# Side-chain swaps in a nanobody against a HicA toxin

The target was a bacterial HicA family toxin from a type II toxin-antitoxin system.

Target sequence: MGKVERHELWMRLANRPNSVRLEELDQLLRLFGWELHNVRGSHHHYRRGAARLSIPLHRPTLKAVYVRRALAVMQEQIDDA

Starting nanobody, numbered sequentially rather than by an antibody scheme: QVQLVESGGGSVQAGGSLRLSCVASGDTSSVTQYGWFRQAPGKEREGVAALSVRSGSTYYADSVKGRFTVSLDNAKNTVYLQMNSLKPEDTALYYCAAFSRTPTGSGETILYNYWGQGTQVTVSA

Predicted complex (target, then binder):
């Protein structure tokens, strides 16, 4: 469940990658099966099985390059059915 | 390589309909997602509709839900955007885009890695 909801949220964030808050990206990552493993400094380290992804926190919104990186990783999962 | 060519744009009065087409050529079997994006002057480009080839899942922006429909004719490698009940706010350059799992070469992070040149839609009051 949630495949339509995760695709919709993915696209909403993809439409505004320079306006994404960490809590929004975290919600999306969790919908795609990622979990926060630990936080070191500003870096939020996520994992999904063997896959790893690190998101540096920036305020008020994340740097777009890191948002795009996370979105690209999850984009491959959209096709997993 | 994938090439995308949009057509079907034009001018229409508010309340009217248009159907955009996007013909994909080249390594189309590698394409797993198609999307329609639009950009109005002075605004950022936004995704308005998307479709996953394998799962059939779709996305629509809130501003177009109930009015726009994306579909794929896989035999013709053609993606459509049916636009009904058009509003002046829908005036924009509309782009077809595709995502392929084919490596991008440099390890670059790219969302939707193939794009068409765009087709203009103008909706007058």
């Amino acid at each position: 469940m949630g495949k339509v909801e995760r695709h919709e949220l993915w696209m909403r964030l993809a439409n505004r990658p320079n306006s994404v808050r960490l809590e929004e990206l975290d919600q999306l990552l969790r919908l795609f099966g990622w979990e926060l493993h630990n936080v070191r400094g500003s870096h939020h380290h996520y994992r999904r099985g063997a896959a790893r992804l690190s998101i540096p926190l920036h305020r008020p919104t994340l740097k777009a390059v890191y948002v795009r990186r996370a979105l690209a990783v999850m984009q491959e999962q959209i096709d997993d059915a | 390589q994938v090439q995308l060519v949009e057509s079907g744009g034009g001018s229409v009065q508010a309340g009217g309909s248009l159907r955009l087409s996007c013909v994909a050529s080249g390594d189309t079997s590698s394409v797993t997602q198609y999307g329609w994006f639009r950009q109005a002057p002075g605004k950022e480009r936004e995704g308005v509709a998307a479709l996953s080839v394998r799962s059939g899942s779709t996305y629509y922006a809130d501003s177009v839900k109930g009015r726009f429909t994306v579909s794929l004719d896989n035999a013709k490698n053609t993606v459509y955007l049916q636009m009904n009940s058009l509003k002046p706010e829908d005036t924009a350059l509309y782009y077809c885009a595709a995502f392929s799992r084919t490596p991008t070469g440099s390890g670059e992070t790219i969302l939707y890695n193939y794009w068409g040149q765009g087709t203009q839609v103008t909706v007058s009051a």

All structures and binding effects described here were computed, not observed in experiments.

## 1. p.Arg54Trp

The takeaway for p.Arg54Trp was that predicted binding deteriorated. In the binder's CDR2 loop, Arg54 had rested against the target's Asp79, whereas the tryptophan candidate could not be placed reliably. A flexible, positive side chain probably suited this acidic spot better than a bulky neutral ring.

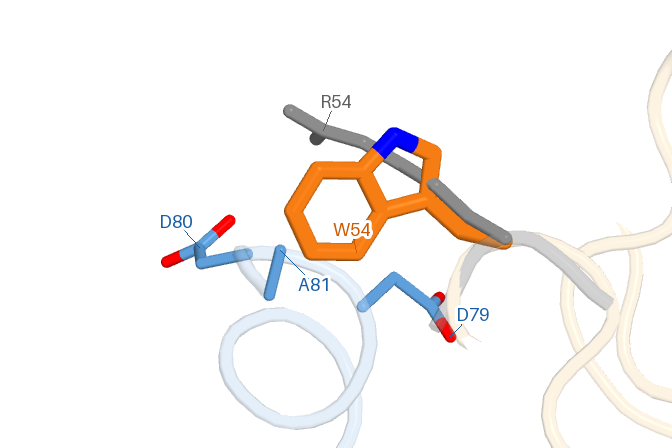
Close-up of p.Arg54Trp overlaid on the earlier pose near target Asp79, Asp80 and Ala81, with the old side chain gray, the new one orange and target residues blue. The close-ups each come from a single predicted structure, whose polar contacts are dashed; the description keeps to bonds found in a majority of the models.

## 2. p.Phe99Ile

Applied to this binder, p.Phe99Ile was predicted to be detrimental to binding. Phe99, in CDR3, had lain against the target's Gln75, and with isoleucine the binding geometry became uncertain. Both residues are hydrophobic, so the ring's size or flat shape may have mattered.

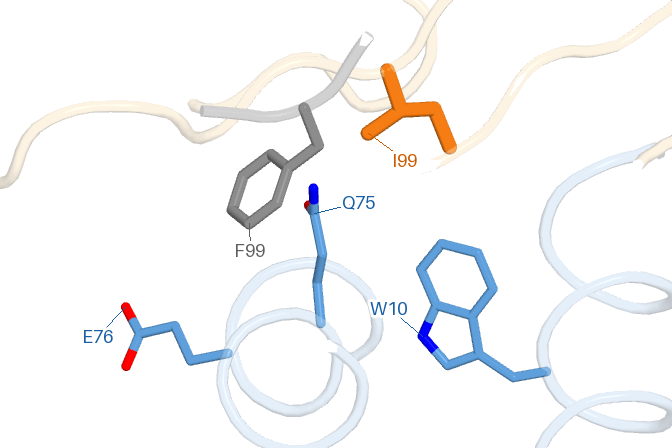
The p.Phe99Ile swap beside target Trp10, Gln75 and Glu76.

## 3. p.Arg101Lys

With p.Arg101Lys, the binder's modelled hold was neither tighter nor looser. Arg101 in CDR3 had hydrogen-bonded to the backbone of target Glu76, which lysine only grazed. That bond apparently contributed little, and the starting design remained the running best.

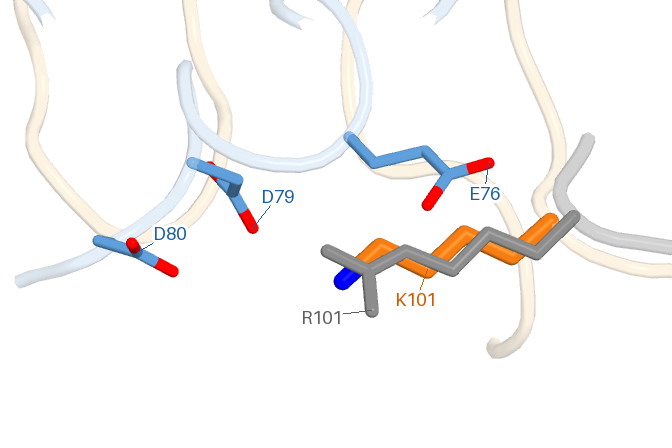
The p.Arg101Lys swap beside target Glu76, Asp79 and Asp80.

## 4. p.Leu111Met

The model indicated that p.Leu111Met weakened the interface. Leu111 in CDR3 had nestled against a hydrophobic patch formed by target Trp10, Leu71 and Ala72. Methionine gave no dependable arrangement, perhaps because its flexible, unbranched chain filled the patch less snugly.

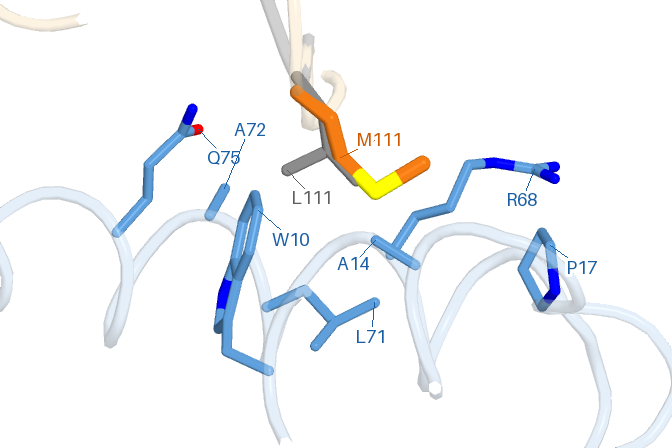
The p.Leu111Met swap among target residues including Trp10, Leu71 and Ala72.

## 5. p.Gln33Asn

The p.Gln33Asn mutant was expected to bind less avidly than the running best. Gln33 in CDR1 had hydrogen-bonded to the side chain and backbone of target Gln75 and touched Ile78. The candidate's placement was unresolved. Asparagine, one carbon shorter, may have buried its amide out of reach of those partners.

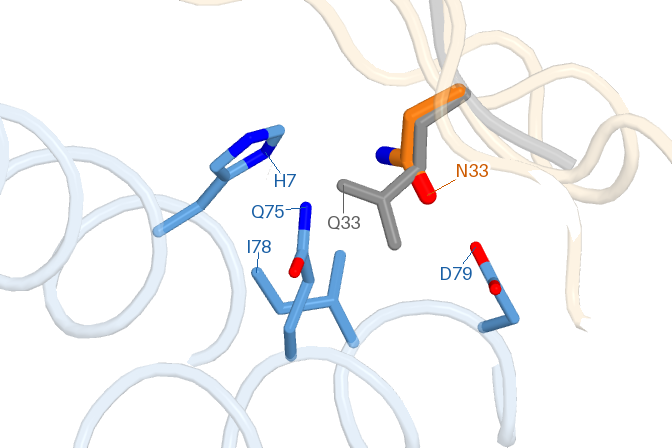
The p.Gln33Asn swap overlaid on the earlier pose near target His7, Gln75 and Ile78.

## 6. p.Thr32Glu

For p.Thr32Glu, the computed result was poorer binding. Thr32 in CDR1 had sat against target Asp79, and the glutamate candidate found no convincing fit. Charge repulsion was a plausible contributor, as was the loss of threonine's compact shape.

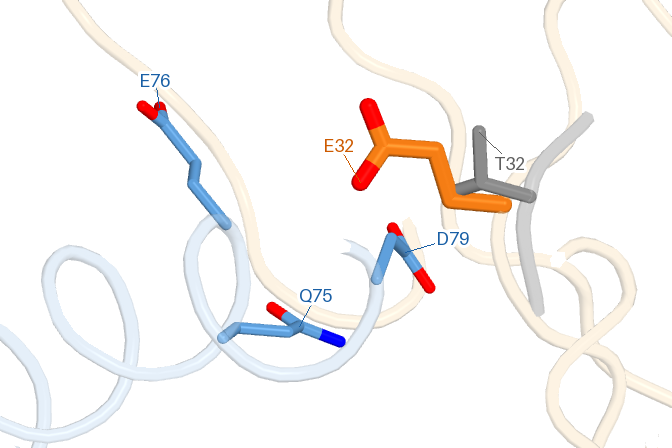
The p.Thr32Glu swap overlaid on the earlier pose near target Gln75, Glu76 and Asp79.

## 7. p.Tyr59Gln

In this binder, p.Tyr59Gln was predicted to harm binding. Tyr59 in CDR2 had covered target Glu8 and Met11 while hydrogen-bonding to Asn15. With glutamine, the complex could not be modelled with confidence. An amide can form hydrogen bonds but probably could not replace the ring's broad surface.

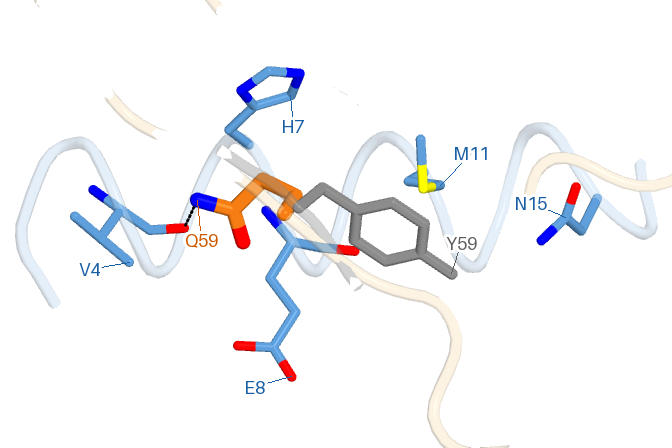
The p.Tyr59Gln swap among target residues including Glu8, Met11 and Asn15.

## 8. p.Ser55Trp

The swap p.Ser55Trp loosened the binder's predicted hold. Ser55 in CDR2 had only brushed Ile78 and Ala81 at the target's C-terminal end. Tryptophan offered more surface but yielded no trustworthy placement, suggesting that rigid bulk did not suit this edge.

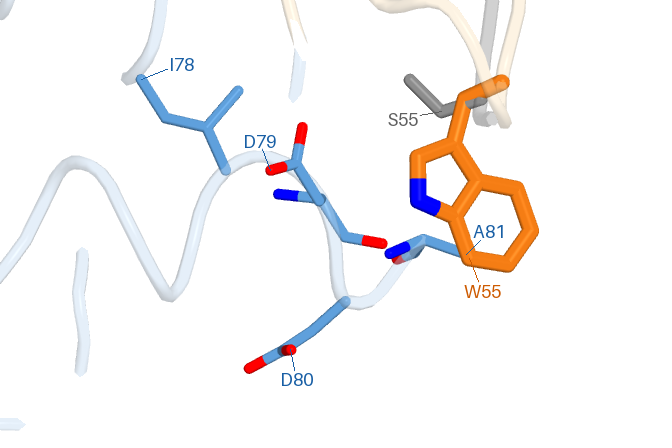
The p.Ser55Trp swap overlaid on the earlier pose near target residues Ile78 to Ala81.

## 9. p.Ser55Arg

According to the model, p.Ser55Arg strengthened the interface. Where serine had made glancing contact, Arg55 leaned on target Asp79, hydrogen-bonded to it through its own backbone, and also bonded to the backbone of Asp80. A long, positive hydrogen-bond donor plausibly suited this acidic tail, despite the like charge of target Arg6 nearby.

Elsewhere, binder Ala50 gained contact with target Met11 and binder Thr109 with target Arg68, while binder Asp62 lost its salt bridge to target Arg12. This candidate became the running best.

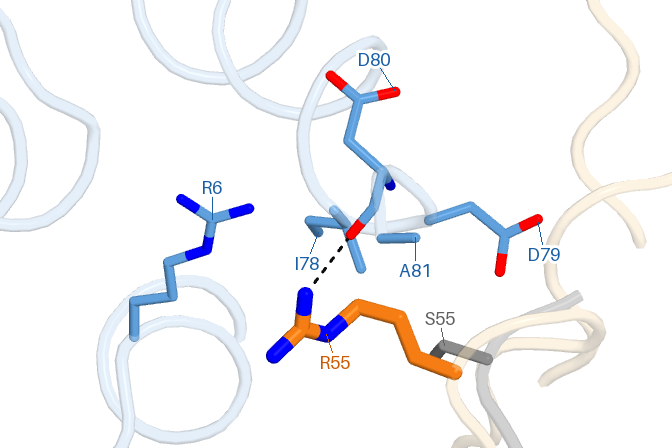
The p.Ser55Arg swap beside target Arg6, Asp79 and Asp80.

## 10. p.Arg101Lys

On the Arg55 background, the p.Arg101Lys mutant was expected to bind about as well as the running best. Arg101 had formed salt bridges with target Glu76 and Asp80, besides bonding to the Glu76 backbone. Lysine simply rested against Glu76, so those polar links seemed to add little, as is common near solvent. The swap was not kept.

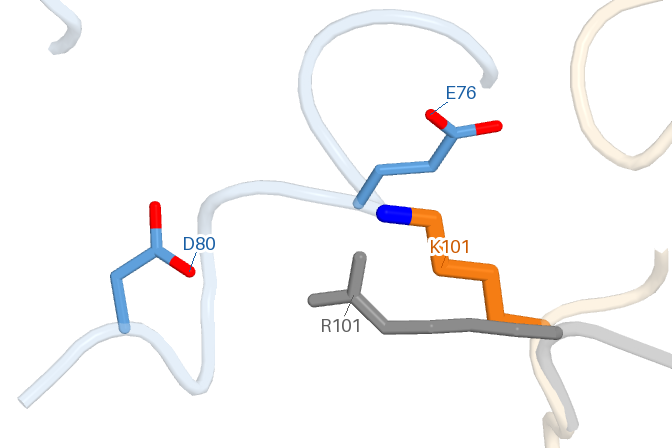
The p.Arg101Lys swap beside target Glu76 and Asp80.

## 11. p.Gln33Leu

The takeaway for p.Gln33Leu was that predicted binding deteriorated sharply. Binder Gln33 had still been hydrogen-bonding to target Gln75 and touching Ile78. Leucine cannot make those side-chain bonds, and its forked tip may have fitted poorly. With no reliable structure for the candidate, these explanations could not be separated.

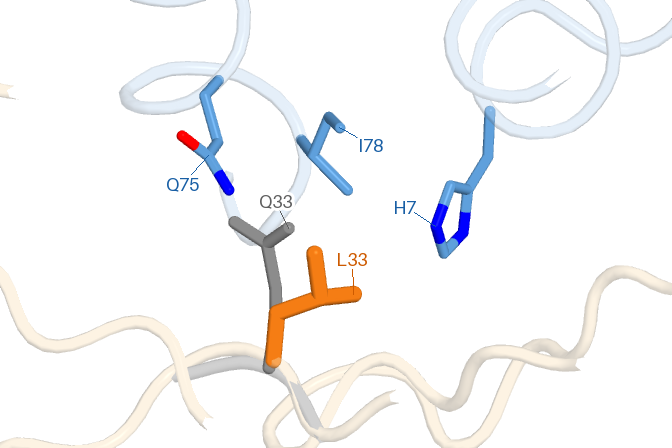
The p.Gln33Leu swap overlaid on the earlier pose near target His7, Gln75 and Ile78.

## 12. p.Arg101His

Applied to the running best, p.Arg101His was predicted to be highly beneficial for binding. Arginine's links to target Glu76 and Asp80 gave way to a histidine that lay against Ala72 and Glu76 and hydrogen-bonded to Gln75. Binder Thr109 lost contact with target Arg68.

A compact polar ring probably fitted this helix face better than the long chains of arginine or lysine. The candidate, carrying Arg55 and His101, became the running best.

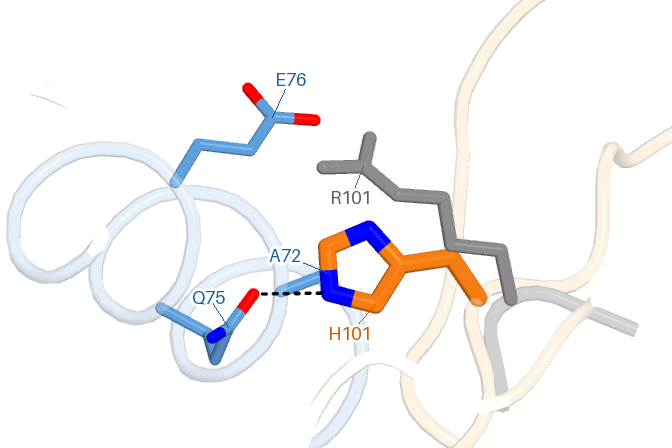
The p.Arg101His swap, with the old binder overlaid on the new pose, near target Ala72, Gln75 and Glu76.

## 13. p.Thr32Asn

With p.Thr32Asn, the modelled hold became much looser. In the running best, binder Thr32 had hydrogen-bonded to target Gln75, but the asparagine candidate had no well-defined position on the target. Since this neutral residue fared poorly, as glutamate had, threonine's small size and hydroxyl placement likely mattered beyond charge.

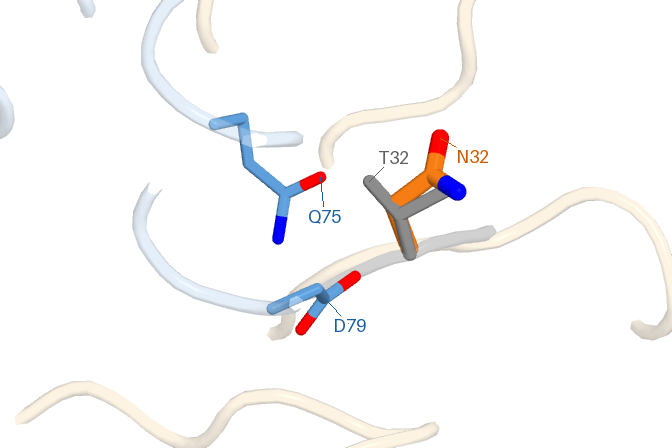
The p.Thr32Asn swap overlaid on the earlier pose near target Gln75 and Asp79.

## 14. p.Phe99Arg

The model indicated that p.Phe99Arg weakened the interface. Binder Phe99 had by then settled against target Trp10 and Ala14. Arginine instead hydrogen-bonded to Gln75 and formed salt bridges with Glu76 and Asp79, and the whole binder shifted.

Binder Thr32 and Gln33 gained hydrogen bonds to target Asp79, and binder Tyr59 reached target Ile78. However, binder Ser52 and Arg54 let go of Asp79, and binder Phe37 left target Met11. The new polar contacts apparently did not repay these losses and that of the aromatic packing.

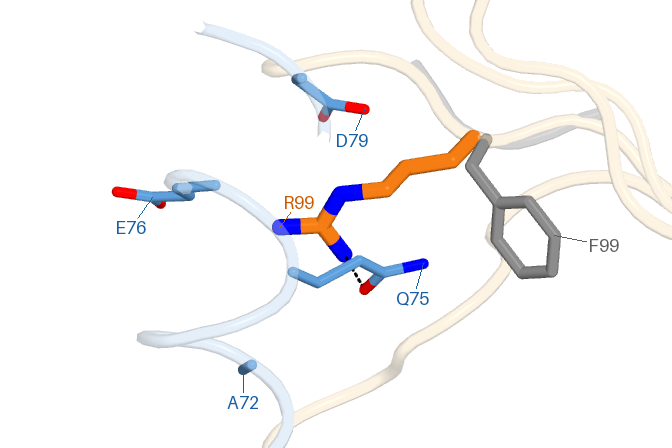
The p.Phe99Arg swap, with the old binder overlaid on the new pose, near target Gln75, Glu76 and Asp79.

## 15. p.Arg55Trp

The p.Arg55Trp mutant was expected to bind far less avidly than the running best. Binder Arg55 had pressed against target Asp79 and hydrogen-bonded to its backbone. Tryptophan again left the complex poorly defined, supporting the inference that this site preferred flexibility and positive charge to bulk.

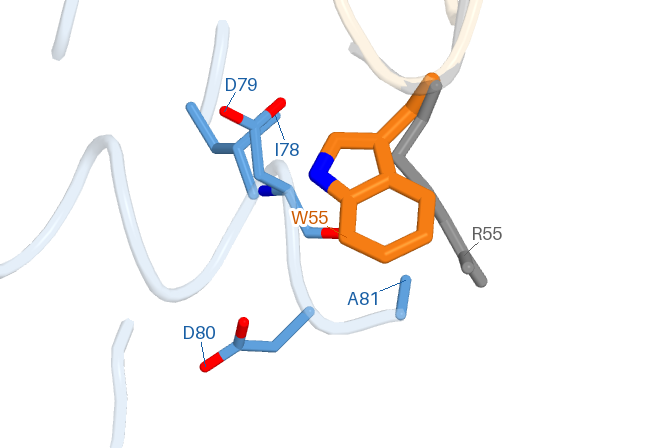
The p.Arg55Trp swap overlaid on the earlier pose near target residues Ile78 to Ala81.

## 16. p.Phe99Tyr

For p.Phe99Tyr, the computed result was much poorer binding. Binder Phe99 had contacted target Trp10 and Ala14, whereas tyrosine lay against Gln75 and Glu76 and hydrogen-bonded to Glu76. The added hydroxyl may have been unwelcome in the hydrophobic site, displacing the ring toward polar partners.

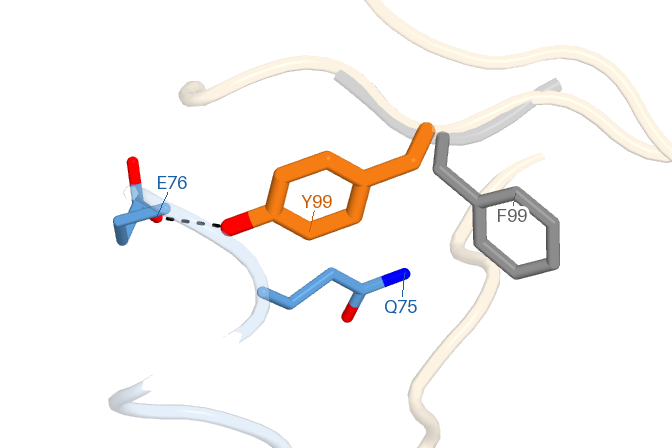
The p.Phe99Tyr swap, with the old binder overlaid on the new pose, near target Gln75 and Glu76.

## 17. p.Gln33Val

In this binder, p.Gln33Val was predicted to benefit binding. Since the His101 swap, binder Gln33 had been hydrogen-bonding to target His7 and touching Trp10. Valine gave up both and sat against Gln75.

Its short, branched shape may have fitted where asparagine and leucine had not, although those were tried on earlier backgrounds, and the contacts alone did not explain the gain. This candidate became the running best.

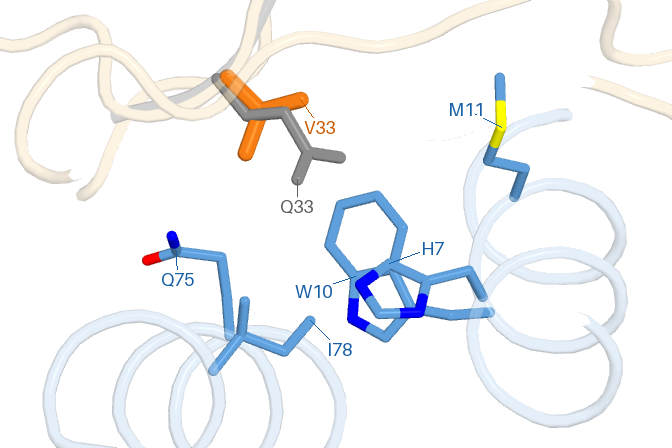
The p.Gln33Val swap among target residues including His7, Trp10 and Gln75.

## 18. p.Phe99Gln

The swap p.Phe99Gln greatly loosened the predicted hold. It replaced the binder's ring beside target Trp10 and Ala14 with a flexible amide, and no credible arrangement emerged. Together with the isoleucine, arginine and tyrosine results, this suggested a need for a nonpolar aromatic side chain.

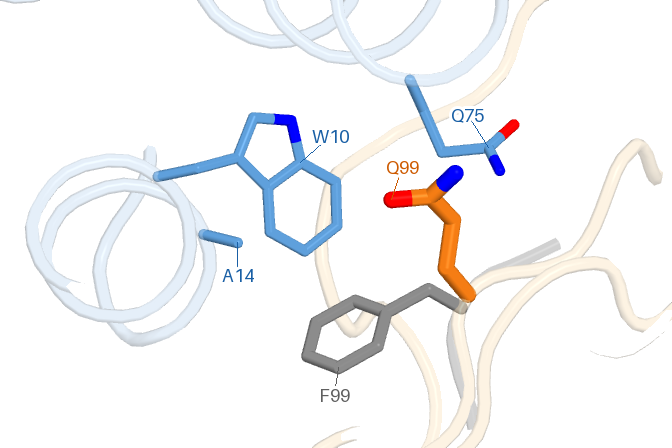
The p.Phe99Gln swap overlaid on the earlier pose near target Trp10, Ala14 and Gln75.

## What the predictions favored

The best design overall was candidate 17, combining p.Gln33Val, p.Ser55Arg and p.Arg101His. It was predicted to bind far better than the starting nanobody, with a confidently modelled interface.

Final sequence: QVQLVESGGGSVQAGGSLRLSCVASGDTSSVTVYGWFRQAPGKEREGVAALSVRRGSTYYADSVKGRFTVSLDNAKNTVYLQMNSLKPEDTALYYCAAFSHTPTGSGETILYNYWGQGTQVTVSA

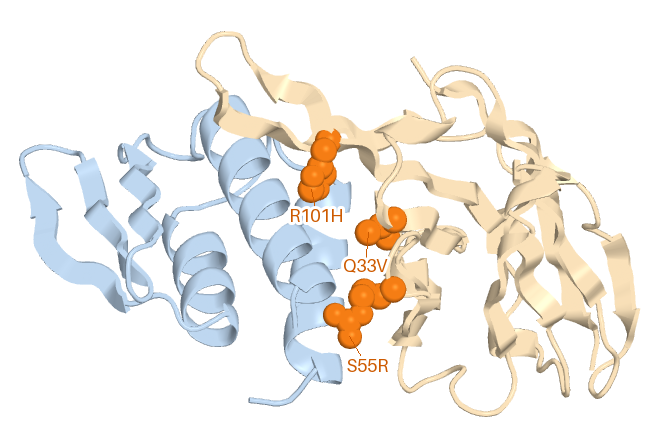
The final complex, with the target pale blue, the binder pale orange and side chains that differ from the start as orange spheres.

On the target's hydrophobic face, the predictions favored closely fitting side chains: binder Phe99 against Trp10 and Ala14, Leu111 against Trp10, Leu71 and Ala72, and Tyr59 over His7, Glu8 and Met11. At the acidic tail around target Asp79 and Asp80, they favored the flexible, positive Arg54 and Arg55. Near target Gln75, they favored compact residues: threonine at binder position 32, valine at 33 and histidine at 101. Binder Glu108 also paired with target Arg69, and binder Asn113 with target Arg68, though neither position was varied.

The predictions argued against tryptophan at 54 or 55, glutamate or asparagine at 32, asparagine or leucine at 33, methionine at 111, and losing the ring at 59. Every replacement tried for Phe99 was disfavored, even those that added hydrogen bonds or salt bridges.